# Nanobody design against a bacterial plasmid stabilisation system protein

Target, a plasmid stabilisation system protein: MYLVELMPKAIKDLKNIPKPQARKIVDKIQVLENGLTGNIKKLTNFSPEYRLRIGNYRVLFEIEDHTILIYRVLHRKTAYTQR

Starting nanobody, numbered sequentially: QVQLQESGGGLVQAGGSLRLSCTTSGRTRGPAAISWFRQAPGEEREFVGAIELIFGNTYYADSVKGRFTISRDNAKNTFYLQMNSLKTEDTAVYYCAAIVYLNYDFERRPAYWGQGTQVTVSS

Folding the sequences together gives this model.
Amino acid sequence: MYLVELMPKAIKDLKNIPKPQARKIVDKIQVLENGLTGNIKKLTNFSPEYRLRIGNYRVLFEIEDHTILIYRVLHRKTAYTQR
Amino acid sequence: QVQLQESGGGLVQAGGSLRLSCTTSGRTRGPAAISWFRQAPGEEREFVGAIELIFGNTYYADSVKGRFTISRDNAKNTFYLQMNSLKTEDTAVYYCAAIVYLNYDFERRPAYWGQGTQVTVSS
Repeated sequence: MYLVELMPKAIKDLKNIPKPQARKIVDKIQVLENGLTGNIKKLTNFSPEYRLRIGNYRVLFEIEDHTILIYRVLHRKTAYTQR
Repeated sequence: QVQLQESGGGLVQAGGSLRLSCTTSGRTRGPAAISWFRQAPGEEREFVGAIELIFGNTYYADSVKGRFTISRDNAKNTFYLQMNSLKTEDTAVYYCAAIVYLNYDFERRPAYWGQGTQVTVSS
């Protein structure tokens, strides 16, 4: 079981998303407490190291011990253009 | 480390009102929620209510619904518990607490606690 913590920038990201969509994203992030399930990809040569896909959004996170640290919640267009 | 400080406690007559304040400081990781608890002499600490900080939703124990309101100062790191229609049964030490994990349960232990402020309701 994981503890899930939102970093300040992830909170800011979520506040800029319409509430219904942000609620769905938060619900999917909470599922991570039960394990690394869902559309997760370990990114090569990238930090944060993990990405969870939720529709048009990408959740970027790291794992420290038993804690999942959510760094960003980005629209796929934004995540794609920062390549 | 989140540091929490309550203020605004005191003596008030039944039917009256009182507003408690909770000021937070420290730690760059933000709490997911701020909650209020209370403890009367000889009783276990009980949940009063909470505000979650992403969407601003508030939650209340049945014993205080309709009488207590939690709010925050958008410009400051201060949270309030407005207590109206007070009863002698509301006499307790009131604590604010920080919940730092998204997968919180309001009965789950908060990570950080304030020192408490006494509220005494006389008849």

All structures and effects on binding were computed predictions, not measurements.

1. The substitution was V100I, in CDR3, and predicted binding held at about the level of the starting design, which remained the reference. V100 had only grazed target E5, so an extra methyl group probably mattered little, although the isoleucine could not be placed reliably.

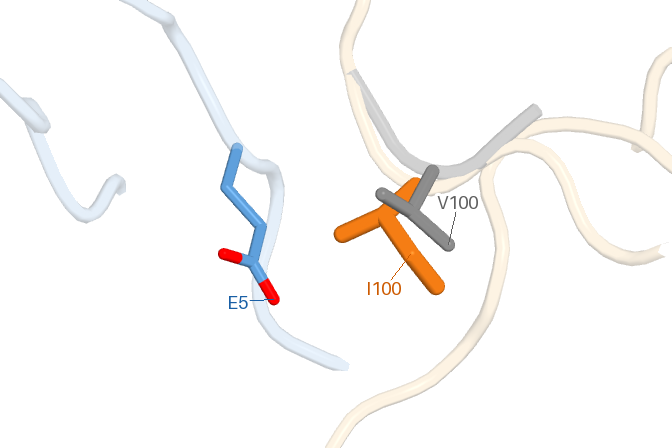
V100I beside target E5, with the old side chain in gray, the new one in orange and target residues in blue. Throughout, dashed lines are the polar contacts of just the one model drawn; the text follows the consensus of the predictions, so the two can differ.

2. The variant with R27Y, F55M and V100K was predicted to bind worse and was dropped. In the reference, R27 in CDR1 formed a salt bridge with target E5, V100 brushed the same glutamate, and F55 in CDR2 lay against target helix residues A22, R23 and V26. Losing the salt bridge or the ring could have hurt, but the new contacts were uncertain and no single substitution could be blamed.

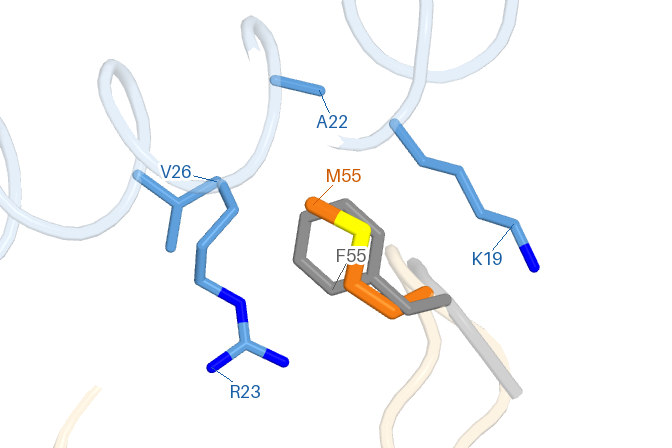
F55M with target K19, A22, R23 and V26.

3. The L53V variant's predicted affinity was roughly maintained, and the reference stayed. L53 in CDR2 only just reached target K15, so a shorter side chain presumably had little to lose. The valine's placement was unclear.

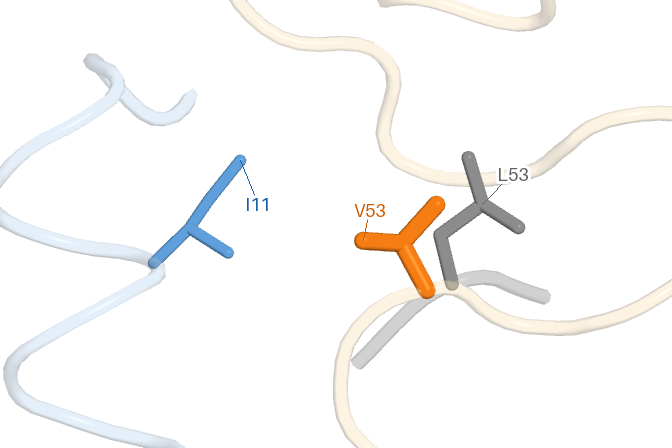
L53V near target I11.

4. I54L was expected to leave the complex about as stable as before, and was not kept. I54 in CDR2 rested on target L6 and L14. Leucine's contacts were unresolved, but an equally large aliphatic side chain plausibly suited this hydrophobic patch.

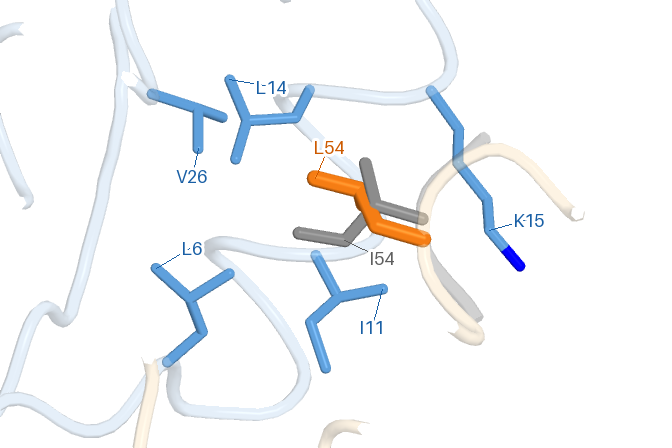
I54L among target L6, I11, L14, K15 and V26.

5. L102I left the predicted interaction essentially alone, so leucine stayed. In CDR3, L102 formed a backbone-to-backbone hydrogen bond with target V4 and another from its backbone to target Q30, while nestling among target V4, L6, V26, I29 and Q30. Isoleucine kept everything except the V26 contact, which suggested that the site tolerated different branching.

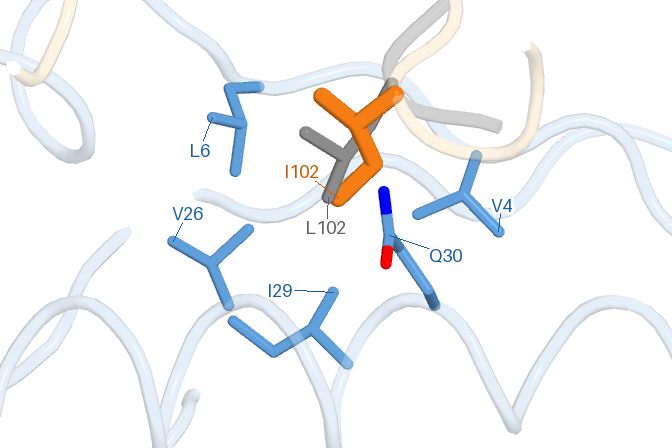
L102I with target V4, L6, V26, I29 and Q30.

6. With L102F present, the binder's hold was predicted to loosen, and leucine was again retained. The model could not settle where the phenylalanine sat. Since isoleucine had been tolerated, the space between the target's strand (V4, L6) and helix (V26, I29, Q30) may have been too tight for a ring.

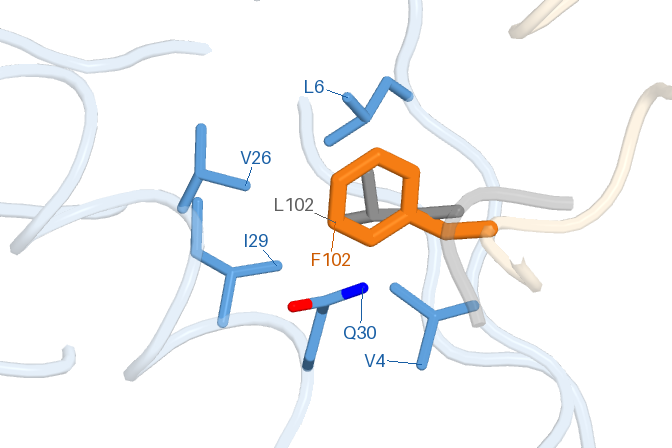
L102F with target V4, L6, V26, I29 and Q30.

7. For R27H, predicted binding held and the reference was unchanged. Histidine, shorter and mostly neutral, was unlikely to reproduce the salt bridge to target E5, though its contacts were unknown. That bridge therefore seemed dispensable.

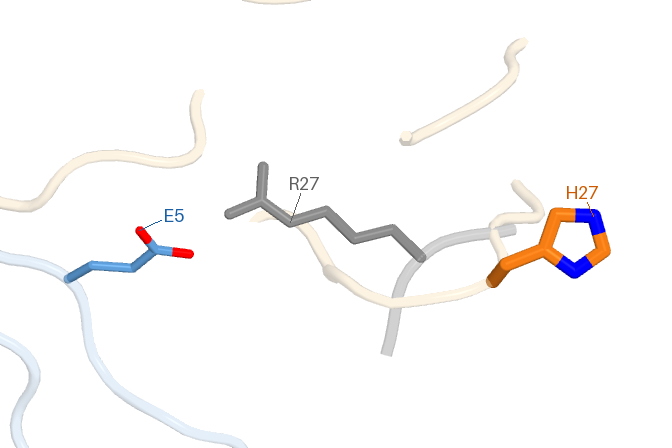
R27H near target E5, with the variant laid onto the earlier design's pose.

8. The Y101M variant bound worse in the model and was discarded. Y101 in CDR3 had lain against L3 and E5 on the target's strand. Methionine had no dependable placement, and its flexible, nonpolar chain may have been a poor match for this partly charged surface.

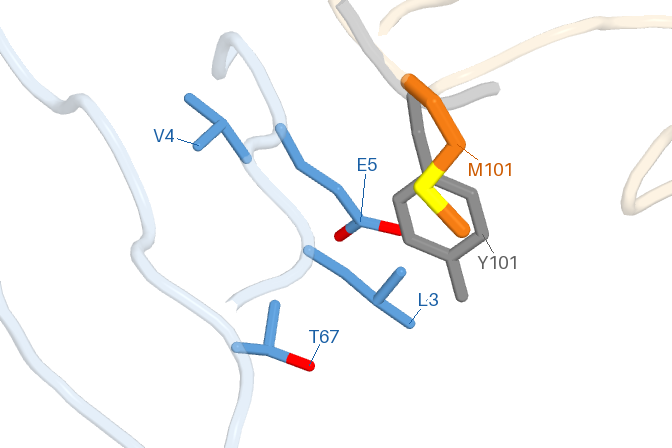
Y101M with target L3, V4, E5 and T67.

9. The Y101R variant's predicted affinity increased, and it became the reference. Arginine kept the contact with target L3 and traded packing against target E5 for a salt bridge with target E33. Elsewhere, binder R29 lost touch with target M7. A long side chain with a positive tip probably suited a leucine surrounded by acidic residues.

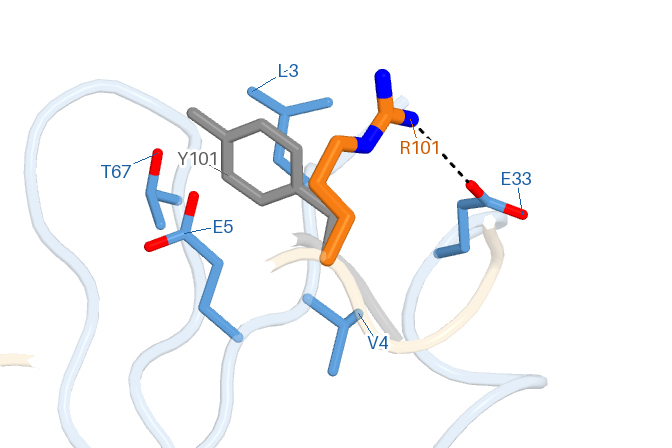
Y101R with target L3, V4, E5, E33 and T67.

10. Together, A32L, V100I and R108K were expected to strengthen the complex, and all were carried forward. In CDR1, A32 had made no lasting contact, whereas leucine reached target L6 and I11. Binder position 100 lay against target E5 before and after, and position 108 had no stable contact in either form. Binder R101 also gained packing and a salt bridge with target E5. The new hydrophobic contact was a plausible contributor, but the trial did not separate the substitutions.

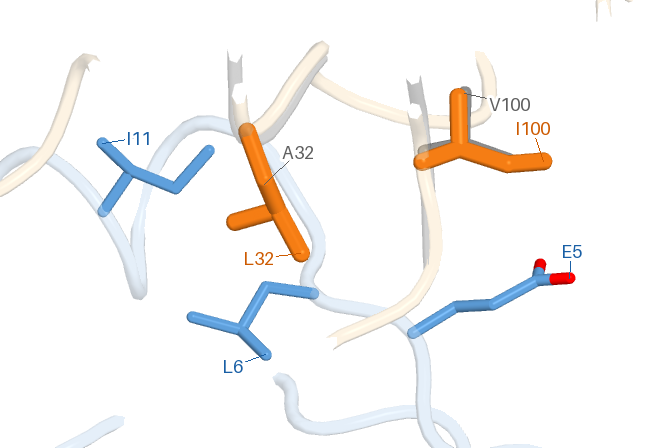
V100I and A32L with target E5, L6 and I11.

11. R109D strengthened the predicted interaction and joined the reference. Neither residue at this CDR3 position made a persistent target contact. Elsewhere, binder F55 gained a backbone hydrogen bond to target K19, binder N103 settled against target Q30, and binder R101 lost its contacts with target E5. The effect of the charge reversal was presumably indirect, and the contacts did not reveal its cause.

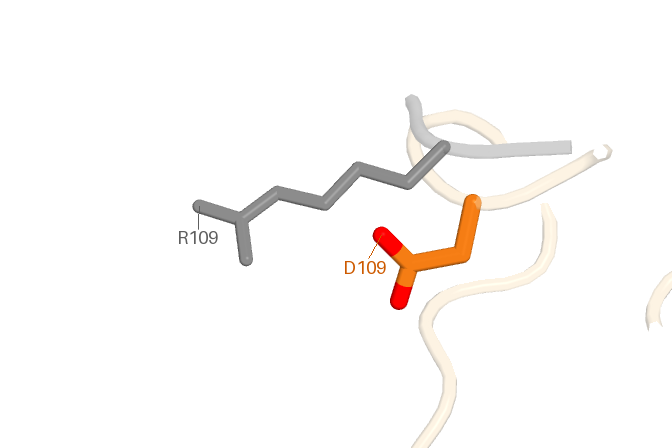
R109D, with no target residue close enough to be drawn.

12. With I54F present, the modelled hold loosened sharply, and isoleucine stayed. I54 had leaned on target L14, while the ring's position was uncertain. Given the earlier tolerance of leucine, excess bulk was a likelier problem than hydrophobicity.

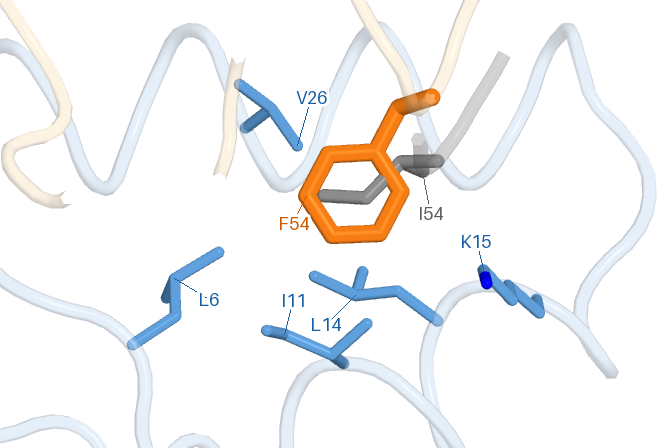
I54F among target L6, I11, L14, K15 and V26.

13. For R29N, in CDR1, predicted binding worsened greatly, and the variant was dropped. R29 had stretched along target E5 and L69 and formed a salt bridge with that glutamate. Asparagine offered only a hydrogen bond to it. Backbone hydrogen bonds from binder G30 to target L6 and binder F55 to target K19 also disappeared. Both reach and charge appeared to matter.

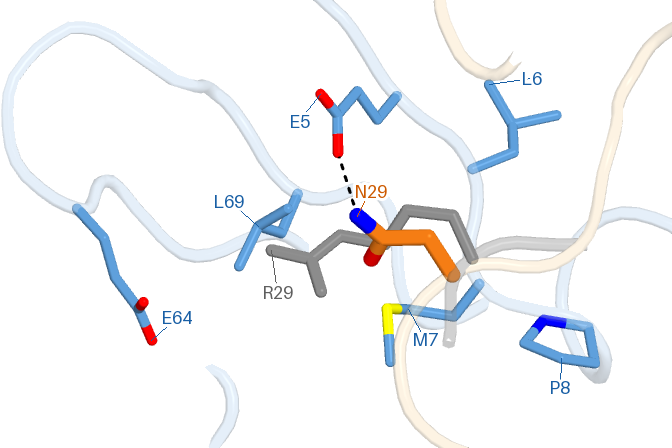
R29N with target E5, L6, M7, P8, E64 and L69.

14. The R29H variant was predicted to bind far worse, so arginine remained. Histidine still lay against target E5 and L69, but a hydrogen bond replaced the salt bridge. Because preserved packing did not rescue the design, the positive charge was probably the main thing that both asparagine and histidine lacked.

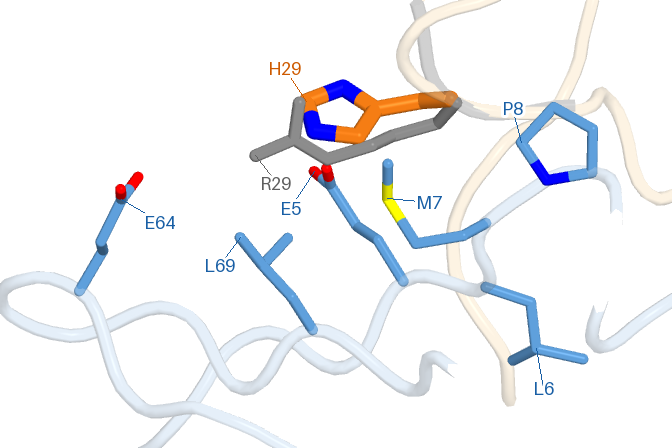
R29H with target E5, L6, M7, P8, E64 and L69.

15. The F55W variant's computed affinity decreased, and it was set aside. Tryptophan covered target A22, R23 and V26, as phenylalanine had, but the backbone hydrogen bond to target K19 was lost. The larger ring may have displaced the loop from its position on the helix.

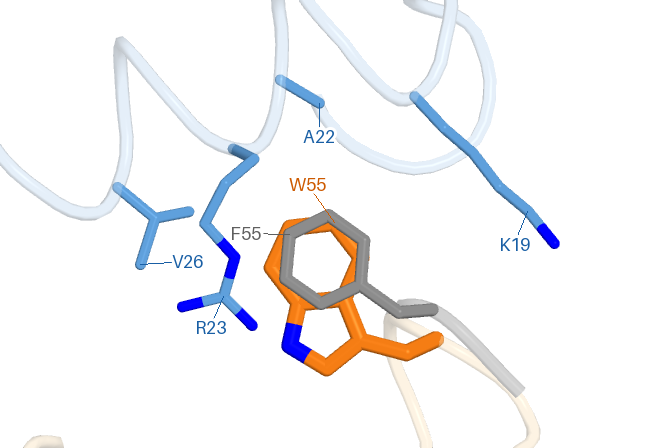
F55W with target K19, A22, R23 and V26.

16. The combination of T28Y, L32I and F55Y was expected to weaken the complex greatly, and none was kept. In CDR1, T28 had skimmed target P8, and its tyrosine replacement lay against target M7. Binder I32 retained target I11 but lost L6, while binder Y55 retained target K19, A22 and R23 but lost V26. The two missing hydrophobic contacts may have outweighed the new one, although the individual effects were not isolated.

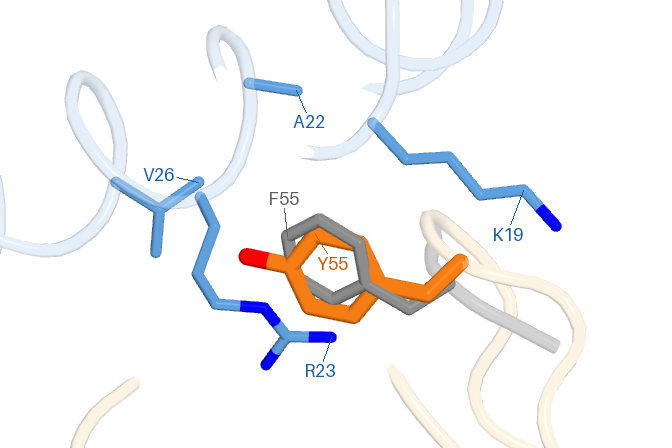
F55Y with target K19, A22, R23 and V26.

17. N57W weakened the predicted interaction and was not adopted. N57 in CDR2 had lightly touched target R23, and tryptophan found no stable partner. Nearby, binder F55 gained packing against target K19 and lost target V26, which suggested that the added bulk had disturbed a useful neighbour.

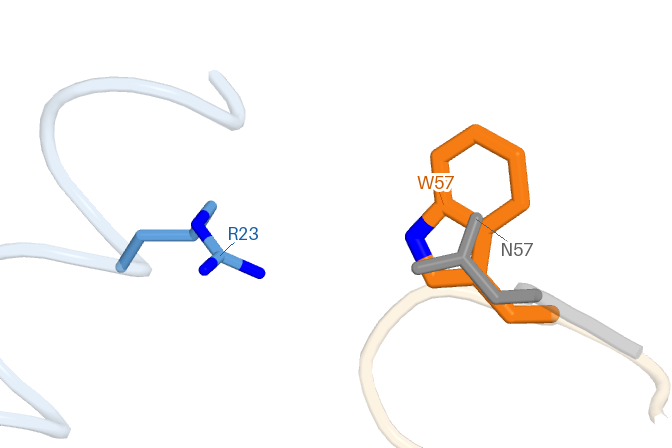
N57W near target R23.

18. With L53V present, the binder's hold was predicted to tighten, and this variant became the reference. Leucine had grazed target K15, while valine grazed both I11 and K15, too small a difference to explain the gain. The same substitution had been neutral in trial 3, so its value may have depended on the changes adopted since.

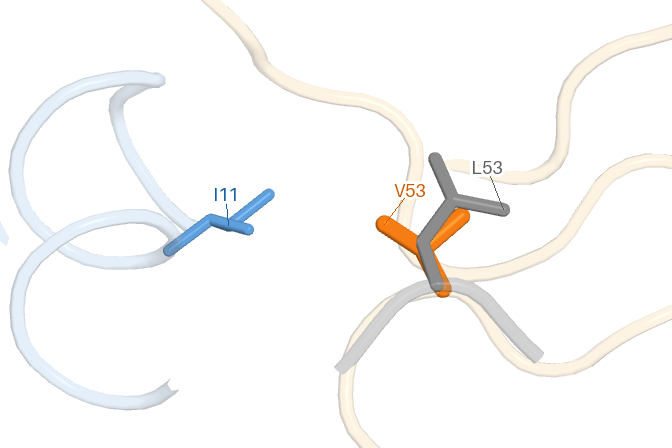
L53V beside target I11.

19. For T28I, R29E and N103D together, predicted binding worsened greatly, and the reference stood. Binder T28 had made only glancing contacts, but R29 had paired with target E5, and N103 in CDR3 had rested against target Q30 and E33, hydrogen bonding to the latter. None of the new residues could be placed with confidence. Repulsion between the new acidic side chains and the target's glutamates was a reasonable explanation, though each substitution's share was unknown.

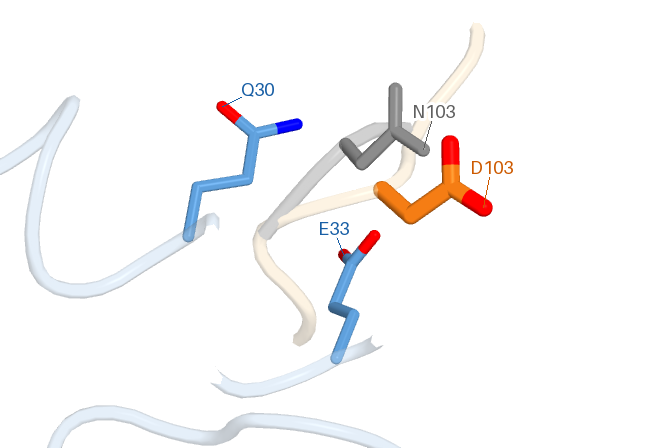
N103D with target Q30 and E33.

The best design came from trial 18 and carried A32L, L53V, V100I, Y101R, R108K and R109D. It was predicted to bind far better than the starting nanobody, with moderate confidence in the modelled interface.

Final sequence: QVQLQESGGGLVQAGGSLRLSCTTSGRTRGPLAISWFRQAPGEEREFVGAIEVIFGNTYYADSVKGRFTISRDNAKNTFYLQMNSLKTEDTAVYYCAAIIRLNYDFEKDPAYWGQGTQVTVSS

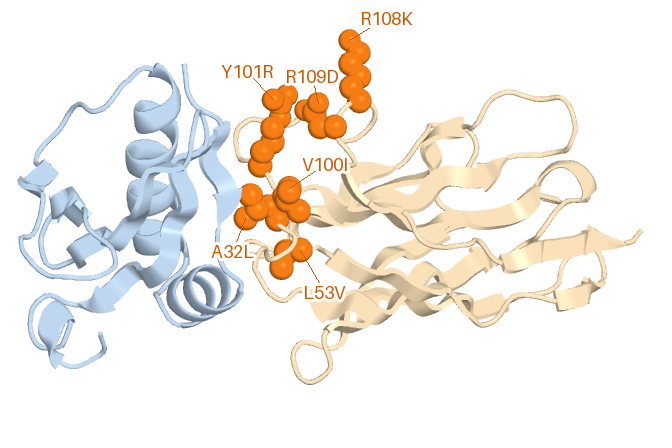
The final complex, with the target in pale blue, the binder in pale orange and the side chains that differ from the start as orange spheres.

The predictions favored a binder that paired its backbone with the target's strand, through binder G30 to target L6 and binder L102 to target V4, and covered the adjacent hydrophobic surface with medium-sized aliphatic side chains. Binder L32 lay against target L6 and I11, and either leucine or isoleucine served at binder positions 54 and 102. Phenylalanine was preferred at binder position 55, against target A22, R23 and V26, beside a salt bridge from binder E52 to target R23 that was never varied. Valine at binder position 53 and aspartate at 109 helped for reasons the contacts left open.

Near the target's acidic residues, the predictions favored arginine at binder position 29, paired with target E5, and retained a neutral hydrogen-bonding asparagine at 103, facing target E33. Arginine was also preferred at binder position 101, although its salt bridges came and went and only its contact with target L3 remained at the end. The predictions disfavored removing the positive charge at binder position 29, phenylalanine at 54 or 102, tryptophan at 55 or 57, and methionine at 101. Acidic residues facing the target's glutamates also fared poorly, though they were tried only in combination.